# Designing a minibinder for neuferricin

The target is the cytochrome b5 heme-binding domain of human neuferricin.

Target sequence: FRLFIPEELSRYRGGPGDPGLYLALLGRVYDVSSGRRHYEPGSHYSGFAGRDASRAFVTGDCSEAGLVDDVSDLSAAEMLTLHNWLSFYEKNYVCVGRVT

Starting binder sequence: SNLSPEEIKKLAEELAKEILEKVKEEFKEEHEFTEEDEKKLLEKLIAVFKERIKGEKKIDREDLMRRFKMNTRMYIFYYFN

All structures and binding effects here are computed estimates that only experiments could confirm.

## Helix 3 and the target's aromatic residues

Is the replacement Y78K likely to harm binding?

Prediction: Yes, likely very harmful. In the starting design, our first parent, Tyr78 of helix 3 lies against target Trp85 and Phe88. With lysine, the binder cannot be placed reliably, so contacts cannot explain the loss. The parent stays.

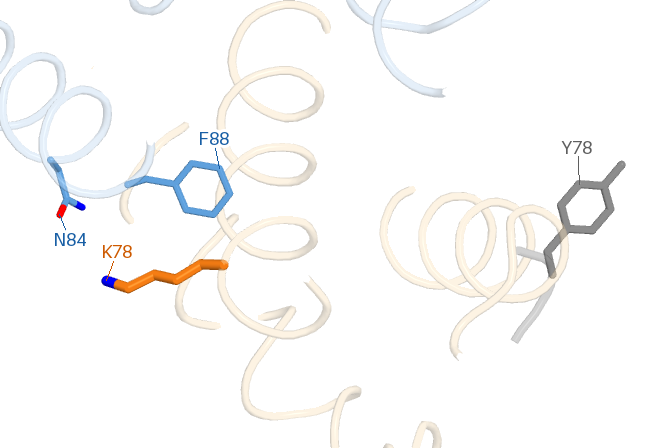
Y78K near target Asn84 and Phe88, with the old binder laid onto the new pose (old side chain gray, new orange, target blue). In every panel, a dashed line is a polar contact in that particular model; the text goes by what most predictions agree on, which may be fewer bonds.

Do M70F, N71L and F77D make the binder bind better?

Prediction: No, it binds worse, and the variant is dropped. On helix 3, Phe70 adds contact with target Tyr45, while Leu71 trades hydrogen bonds to the target backbone for contact with Gly60. Asp77 hydrogen-bonds to target His38 and Tyr45 but loses Phe88. No single replacement can be blamed.

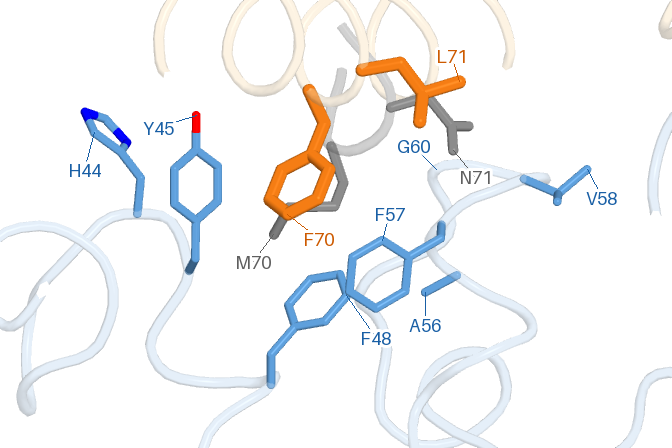
M70F and N71L near target Tyr45, Phe48, Phe57 and Gly60.

Should the variant with F27Y and Y75Q be considered a downgrade?

Prediction: Yes, a large downgrade. Position 27 on helix 1 leaves target His44 and hydrogen-bonds to Tyr45. On helix 3, Gln75 only grazes target Trp85, where tyrosine rested. Binder Met70, Asn71 and Phe77 also lose contacts, suggesting a wider disturbance. Neither replacement is kept.

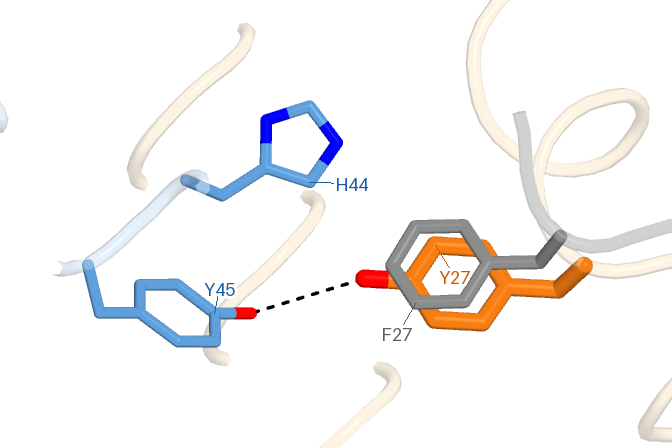
F27Y beside target His44 and Tyr45.

## Around target Val58 to Gly60

Should we worry that N71M might wreck binding?

Prediction: No, it should enhance it slightly. Binder Asn71 hydrogen-bonds to the backbone of target Phe57 and Val58, whereas methionine lies along Val58, Thr59 and Gly60. Covering this stretch with a nonpolar side chain may repay the lost bonds. This variant becomes the parent.

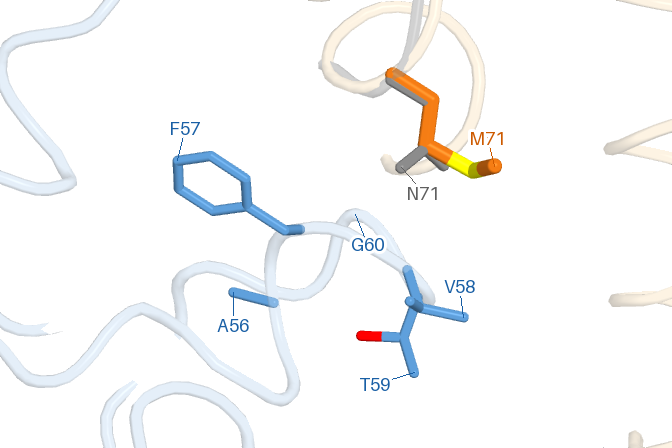
N71M along target Ala56 to Gly60.

Is binding gained or reduced with G55Q and M71L?

Prediction: Gained, and both are carried forward. Leu71 covers the same three target residues as methionine, with a less flexible side chain. On helix 2, Gln55 brushes target Asp73, Ser75 and Glu78, where glycine had no lasting contact. Glutamine also suits a helix better, so either replacement could contribute.

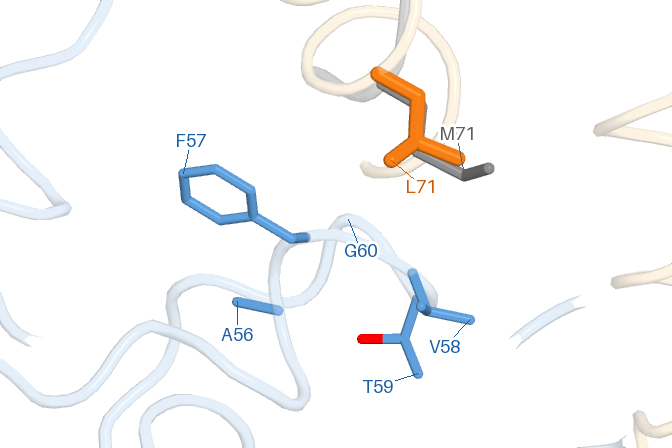
M71L beside target Val58, Thr59 and Gly60.

## The surface around target Tyr45 and Trp85

What is the verdict on F27V, Y75Q and Y78Q: help, hindrance or neither?

Prediction: Neither, really, so the parent stays. Binder Val27 loses target His44, and Gln75 gives up a hydrogen bond and most contact with target Trp85. Gln78 still lies against target Trp85 and Phe88, suggesting that this position can manage without a ring.

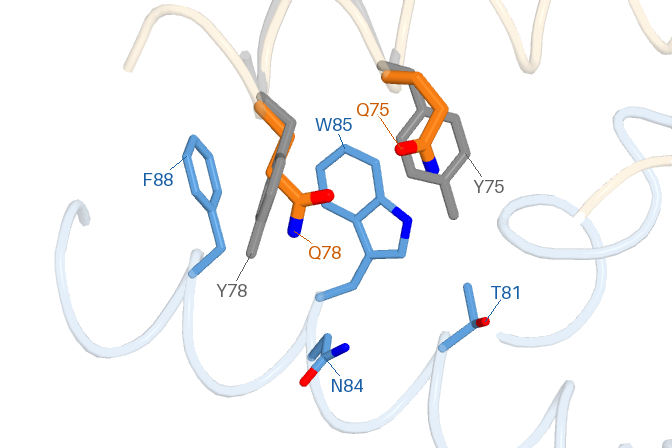
Y78Q and Y75Q near target Thr81, Asn84, Trp85 and Phe88.

Are M74F and Y78L likely to be harmful?

Prediction: No, likely neutral. Like methionine, binder Phe74 sits among target Tyr45, Phe48, Phe57 and Trp85, and Leu78 keeps tyrosine's partners, Trp85 and Phe88. Both replacements keep hydrophobic surface against aromatic rings, which may explain the tolerance. Neither is kept.

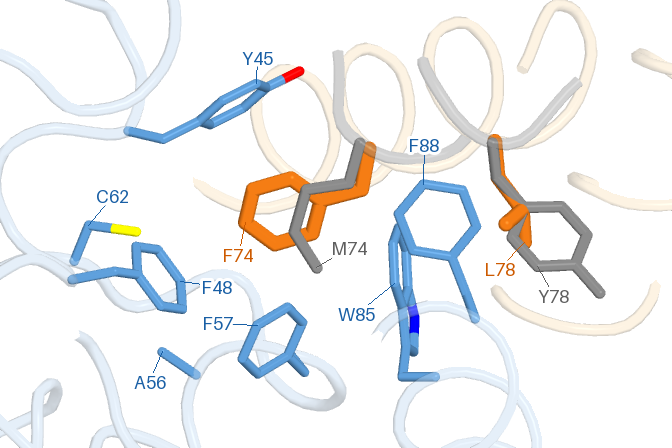
M74F and Y78L among target Tyr45, Phe48, Phe57, Trp85 and Phe88.

Would M70E, F77D and Y78A count as a downgrade from the parent?

Prediction: No, an upgrade, and the new parent. Binder Glu70 leaves target Tyr45 and Phe48 and hydrogen-bonds to His44. Asp77 loses target Phe88 but gains a hydrogen bond to Tyr45, and little Ala78 still reaches Trp85 and Phe88. Carboxylates can accept bonds from histidine and tyrosine, a plausible benefit, though the credit belongs to the three together.

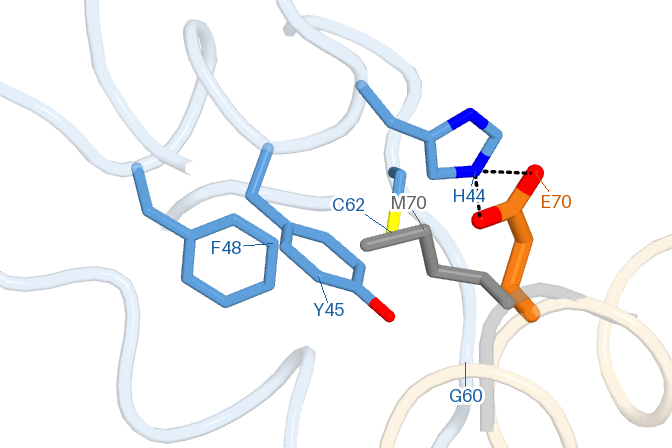
M70E near target His44, Tyr45, Phe48, Gly60 and Cys62.

## Helix 2 and the preceding loop

Does R52S make the binder hold its target better?

Prediction: No, binding stays about the same. Arg52 on helix 2 touches target Thr59 and forms a salt bridge with Glu78, but sits near the target's positive Arg55. Serine gives up both attraction and repulsion, which may cancel. The parent keeps arginine.

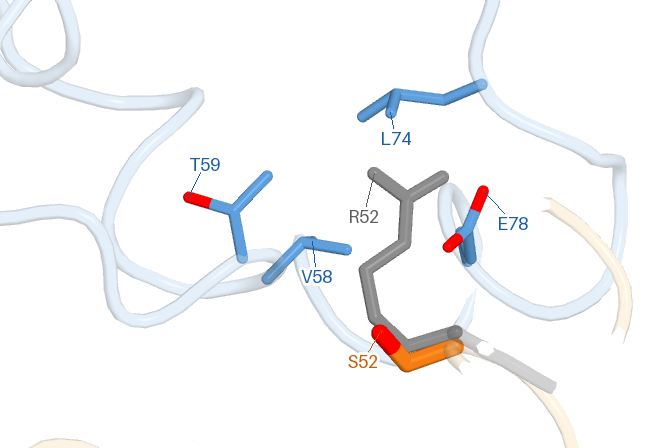
R52S near target Val58, Thr59, Leu74 and Glu78.

Is there reason to fear that T34S and I46A spoil binding?

Prediction: No, they seem to leave it alone. Neither binder position, 34 in a loop or 46 on helix 2, has lasting target contact before or after. Elsewhere, binder Glu70 loses its bond to target His44 without evident cost. The parent stands.

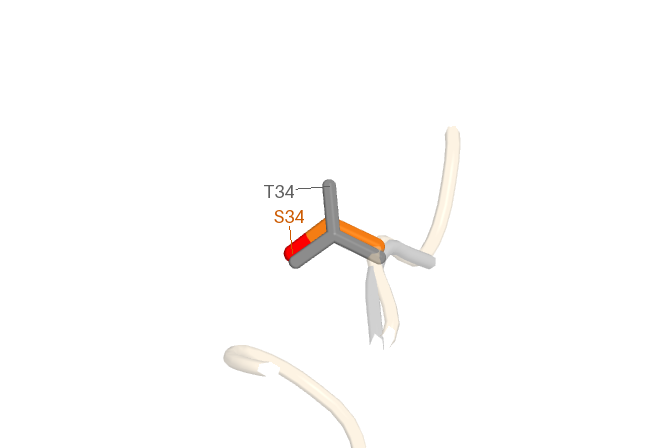
T34S, with no target residue close enough to draw.

## Contacts along helices 2 and 3

Do we gain or lose binding with K44L, E70M and A78K?

Prediction: Neither; it is essentially unchanged, and the parent stays. Leu44 on helix 2 loses a faint contact with target Asn84. Met70 trades the bond to target His44 for contact with Tyr45. Lys78 lies against target Trp85 and Phe88, so the earlier predicted cost of lysine here apparently depends on the surrounding sequence.

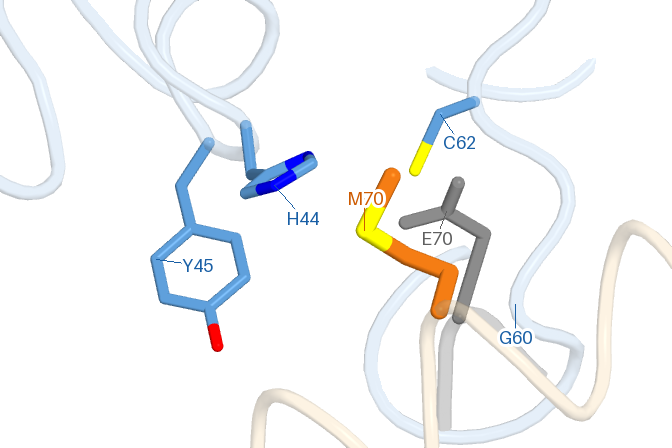
E70M near target His44, Tyr45, Gly60 and Cys62.

Is Y75Q on its own a help, a hindrance or neither?

Prediction: Neither, and it is not kept. Binder Tyr75 rests on target Trp85 and hydrogen-bonds to it, while glutamine scarcely reaches it. That contact appears dispensable in this parent. The earlier loss with F27Y and Y75Q may therefore reflect Tyr27 or the different background.

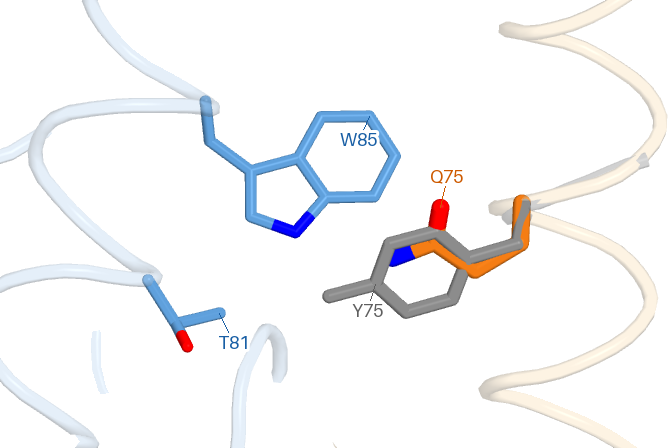
Y75Q beside target Thr81 and Trp85.

Are E51V and A78L likely to hurt binding?

Prediction: Yes, likely harmful. On helix 2, Val51 still meets target Ala77 and Glu78 but cannot make glutamate's hydrogen bond to Ser75. Leu78 keeps alanine's partners, while binder Met74 loses target Phe48. The missing bond or the added bulk could be responsible, and both replacements are dropped.

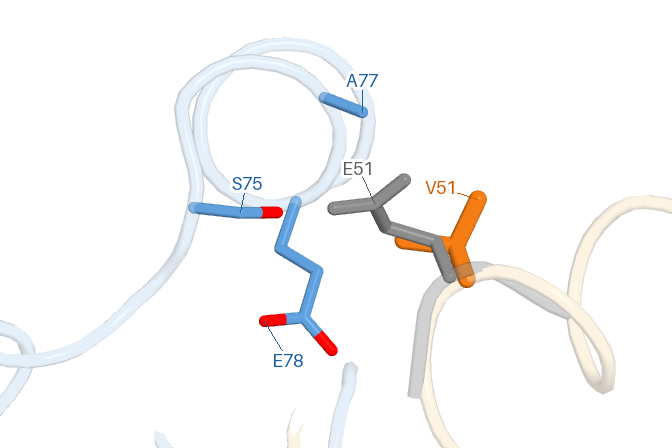
E51V beside target Ser75, Ala77 and Glu78.

Do Q55T and R73Y improve binding?

Prediction: No, it is far worse. Binder Thr55 gains a hydrogen bond to target Glu78. On helix 3, Tyr73 stays against target His44 but loses the backbone hydrogen bond to Tyr45, perhaps unsettling the helix's placement. The two effects cannot be separated, and the parent remains.

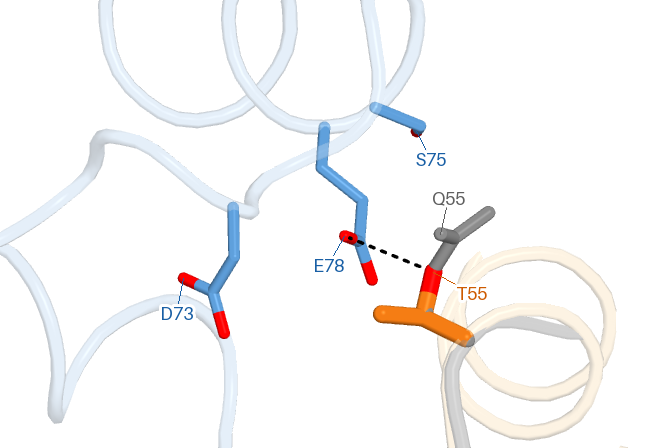
Q55T near target Asp73, Ser75 and Glu78.

Should we regard E70N, D77K and N81T as a step down?

Prediction: Yes, a downgrade, so none is kept. Binder Asn70 bonds to the backbone of target Gly60 instead of to His44, and terminal Thr81 loses the bond to target Asn92. Lys77 leaves target Tyr45 and bonds to His38, bringing its positive charge near Arg37. That repulsion may contribute.

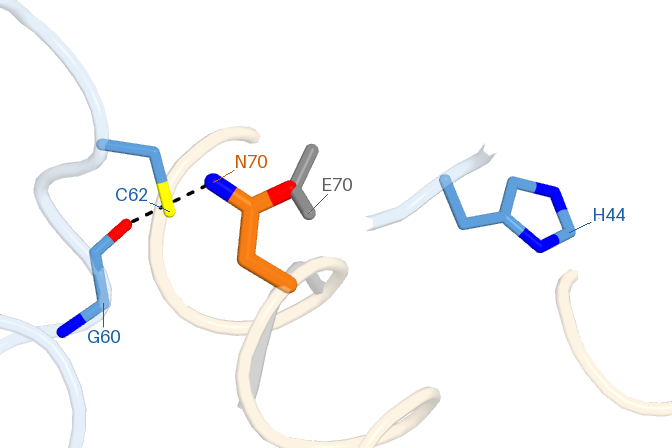
E70N near target His44, Gly60 and Cys62.

Should we be concerned that Q55P and L71H might damage binding?

Prediction: Yes, binding is expected to worsen greatly. Binder Pro55 loses glutamine's light contacts and may distort helix 2. His71 hydrogen-bonds to the backbone of target Val58 and Gly60 but, of leucine's partners, nestles only against Val58. Either change could be costly, and the parent stays.

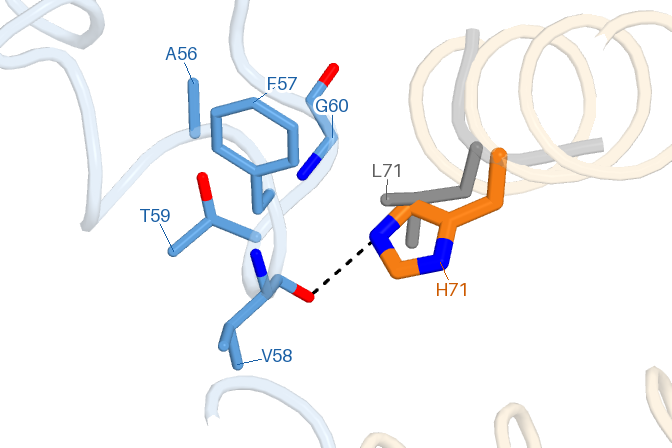
L71H along target Ala56 to Gly60.

Does binding rise or fall with K22E, Q55V and Y75Q?

Prediction: Neither; it stays about level. Position 22 on helix 1 has no lasting target contact with either charge. Binder Val55 only skims target Glu78, and Gln75 again gives up the bond to target Trp85. None is carried forward.

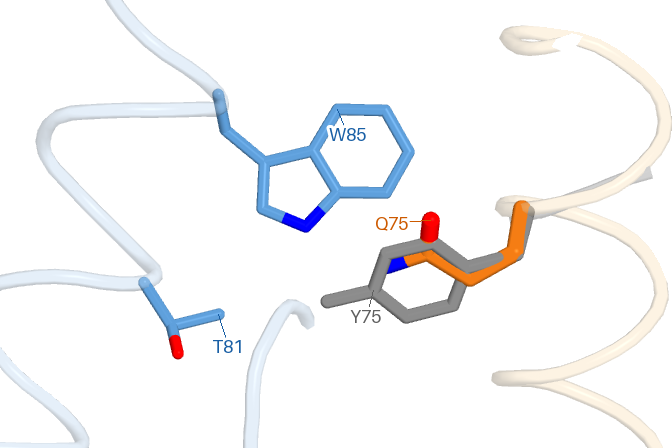
Y75Q near target Thr81 and Trp85.

How should we judge R52E and A78I: help, hindrance or neither?

Prediction: A slight hindrance. Binder Glu52 turns the salt bridge with target Glu78 into a meeting of negative charges. Ile78 reaches target His38 and Tyr45 as well as Trp85 and Phe88. Repulsion or crowding might explain the small loss. The parent stands.

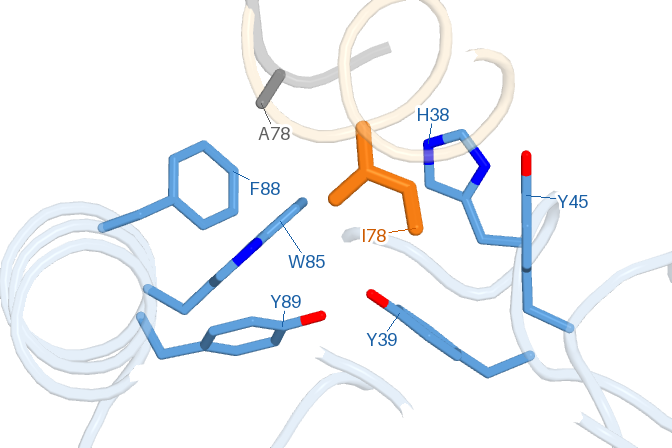
A78I among target His38, Tyr45, Trp85 and Phe88.

Is Q55N likely to be harmful to binding?

Prediction: No, likely neutral. Where glutamine made only glancing contact, binder Asn55 hydrogen-bonds to target Glu78 and the backbone of Asp73. Such bonds may do little more than replace bonds to water, and binder Glu30 also loses its salt bridge with target Arg37. Glutamine stays.

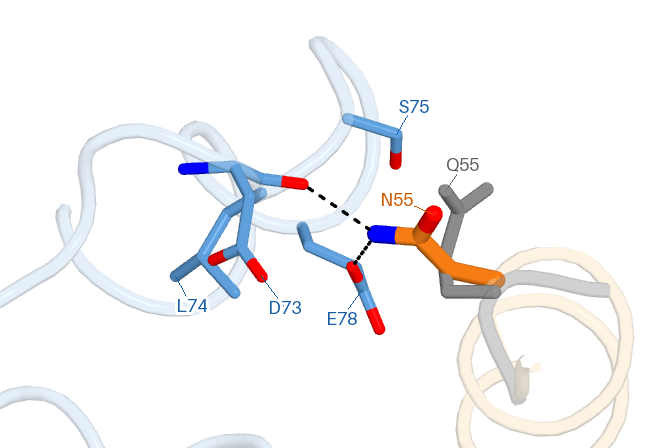
Q55N near target Asp73, Leu74, Ser75 and Glu78.

## The whole interface

The best design carries G55Q, M70E, N71L, F77D and Y78A, and is predicted to bind far better than the start, with a confidently modelled interface.

Its sequence: SNLSPEEIKKLAEELAKEILEKVKEEFKEEHEFTEEDEKKLLEKLIAVFKERIKQEKKIDREDLMRRFKELTRMYIDAYFN

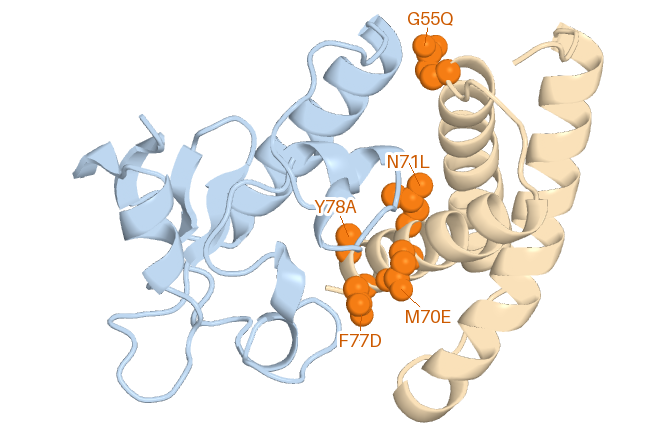
The final complex, with the target pale blue, the binder pale orange and side chains that differ from the start as orange spheres.

The predictions favor a helix 3 with a nonpolar center: leucine at 71 along target Val58 to Gly60, and methionine at 74 among the target's aromatic rings, with phenylalanine apparently tolerated. They favor Glu70, Asp77 and Ala78 as a set, with the acids facing target His44 and Tyr45 and the alanine against Trp85 and Phe88. Binder Arg73 and Glu51 seem worth keeping for their hydrogen bonds, though neither is varied alone. Binder Arg67 bonds to the backbone of target Thr59 but is untested. Positions 52, 55 and 75 accept smaller polar residues with little predicted change.

The predictions disfavor variants that put lysine at 77 near target Arg37 or, slightly, glutamate at 52 near target Glu78, although both come with other replacements. The largest predicted losses accompany Pro55 with His71, Thr55 with Tyr73, Tyr27 with Gln75, and Lys78 in the starting sequence.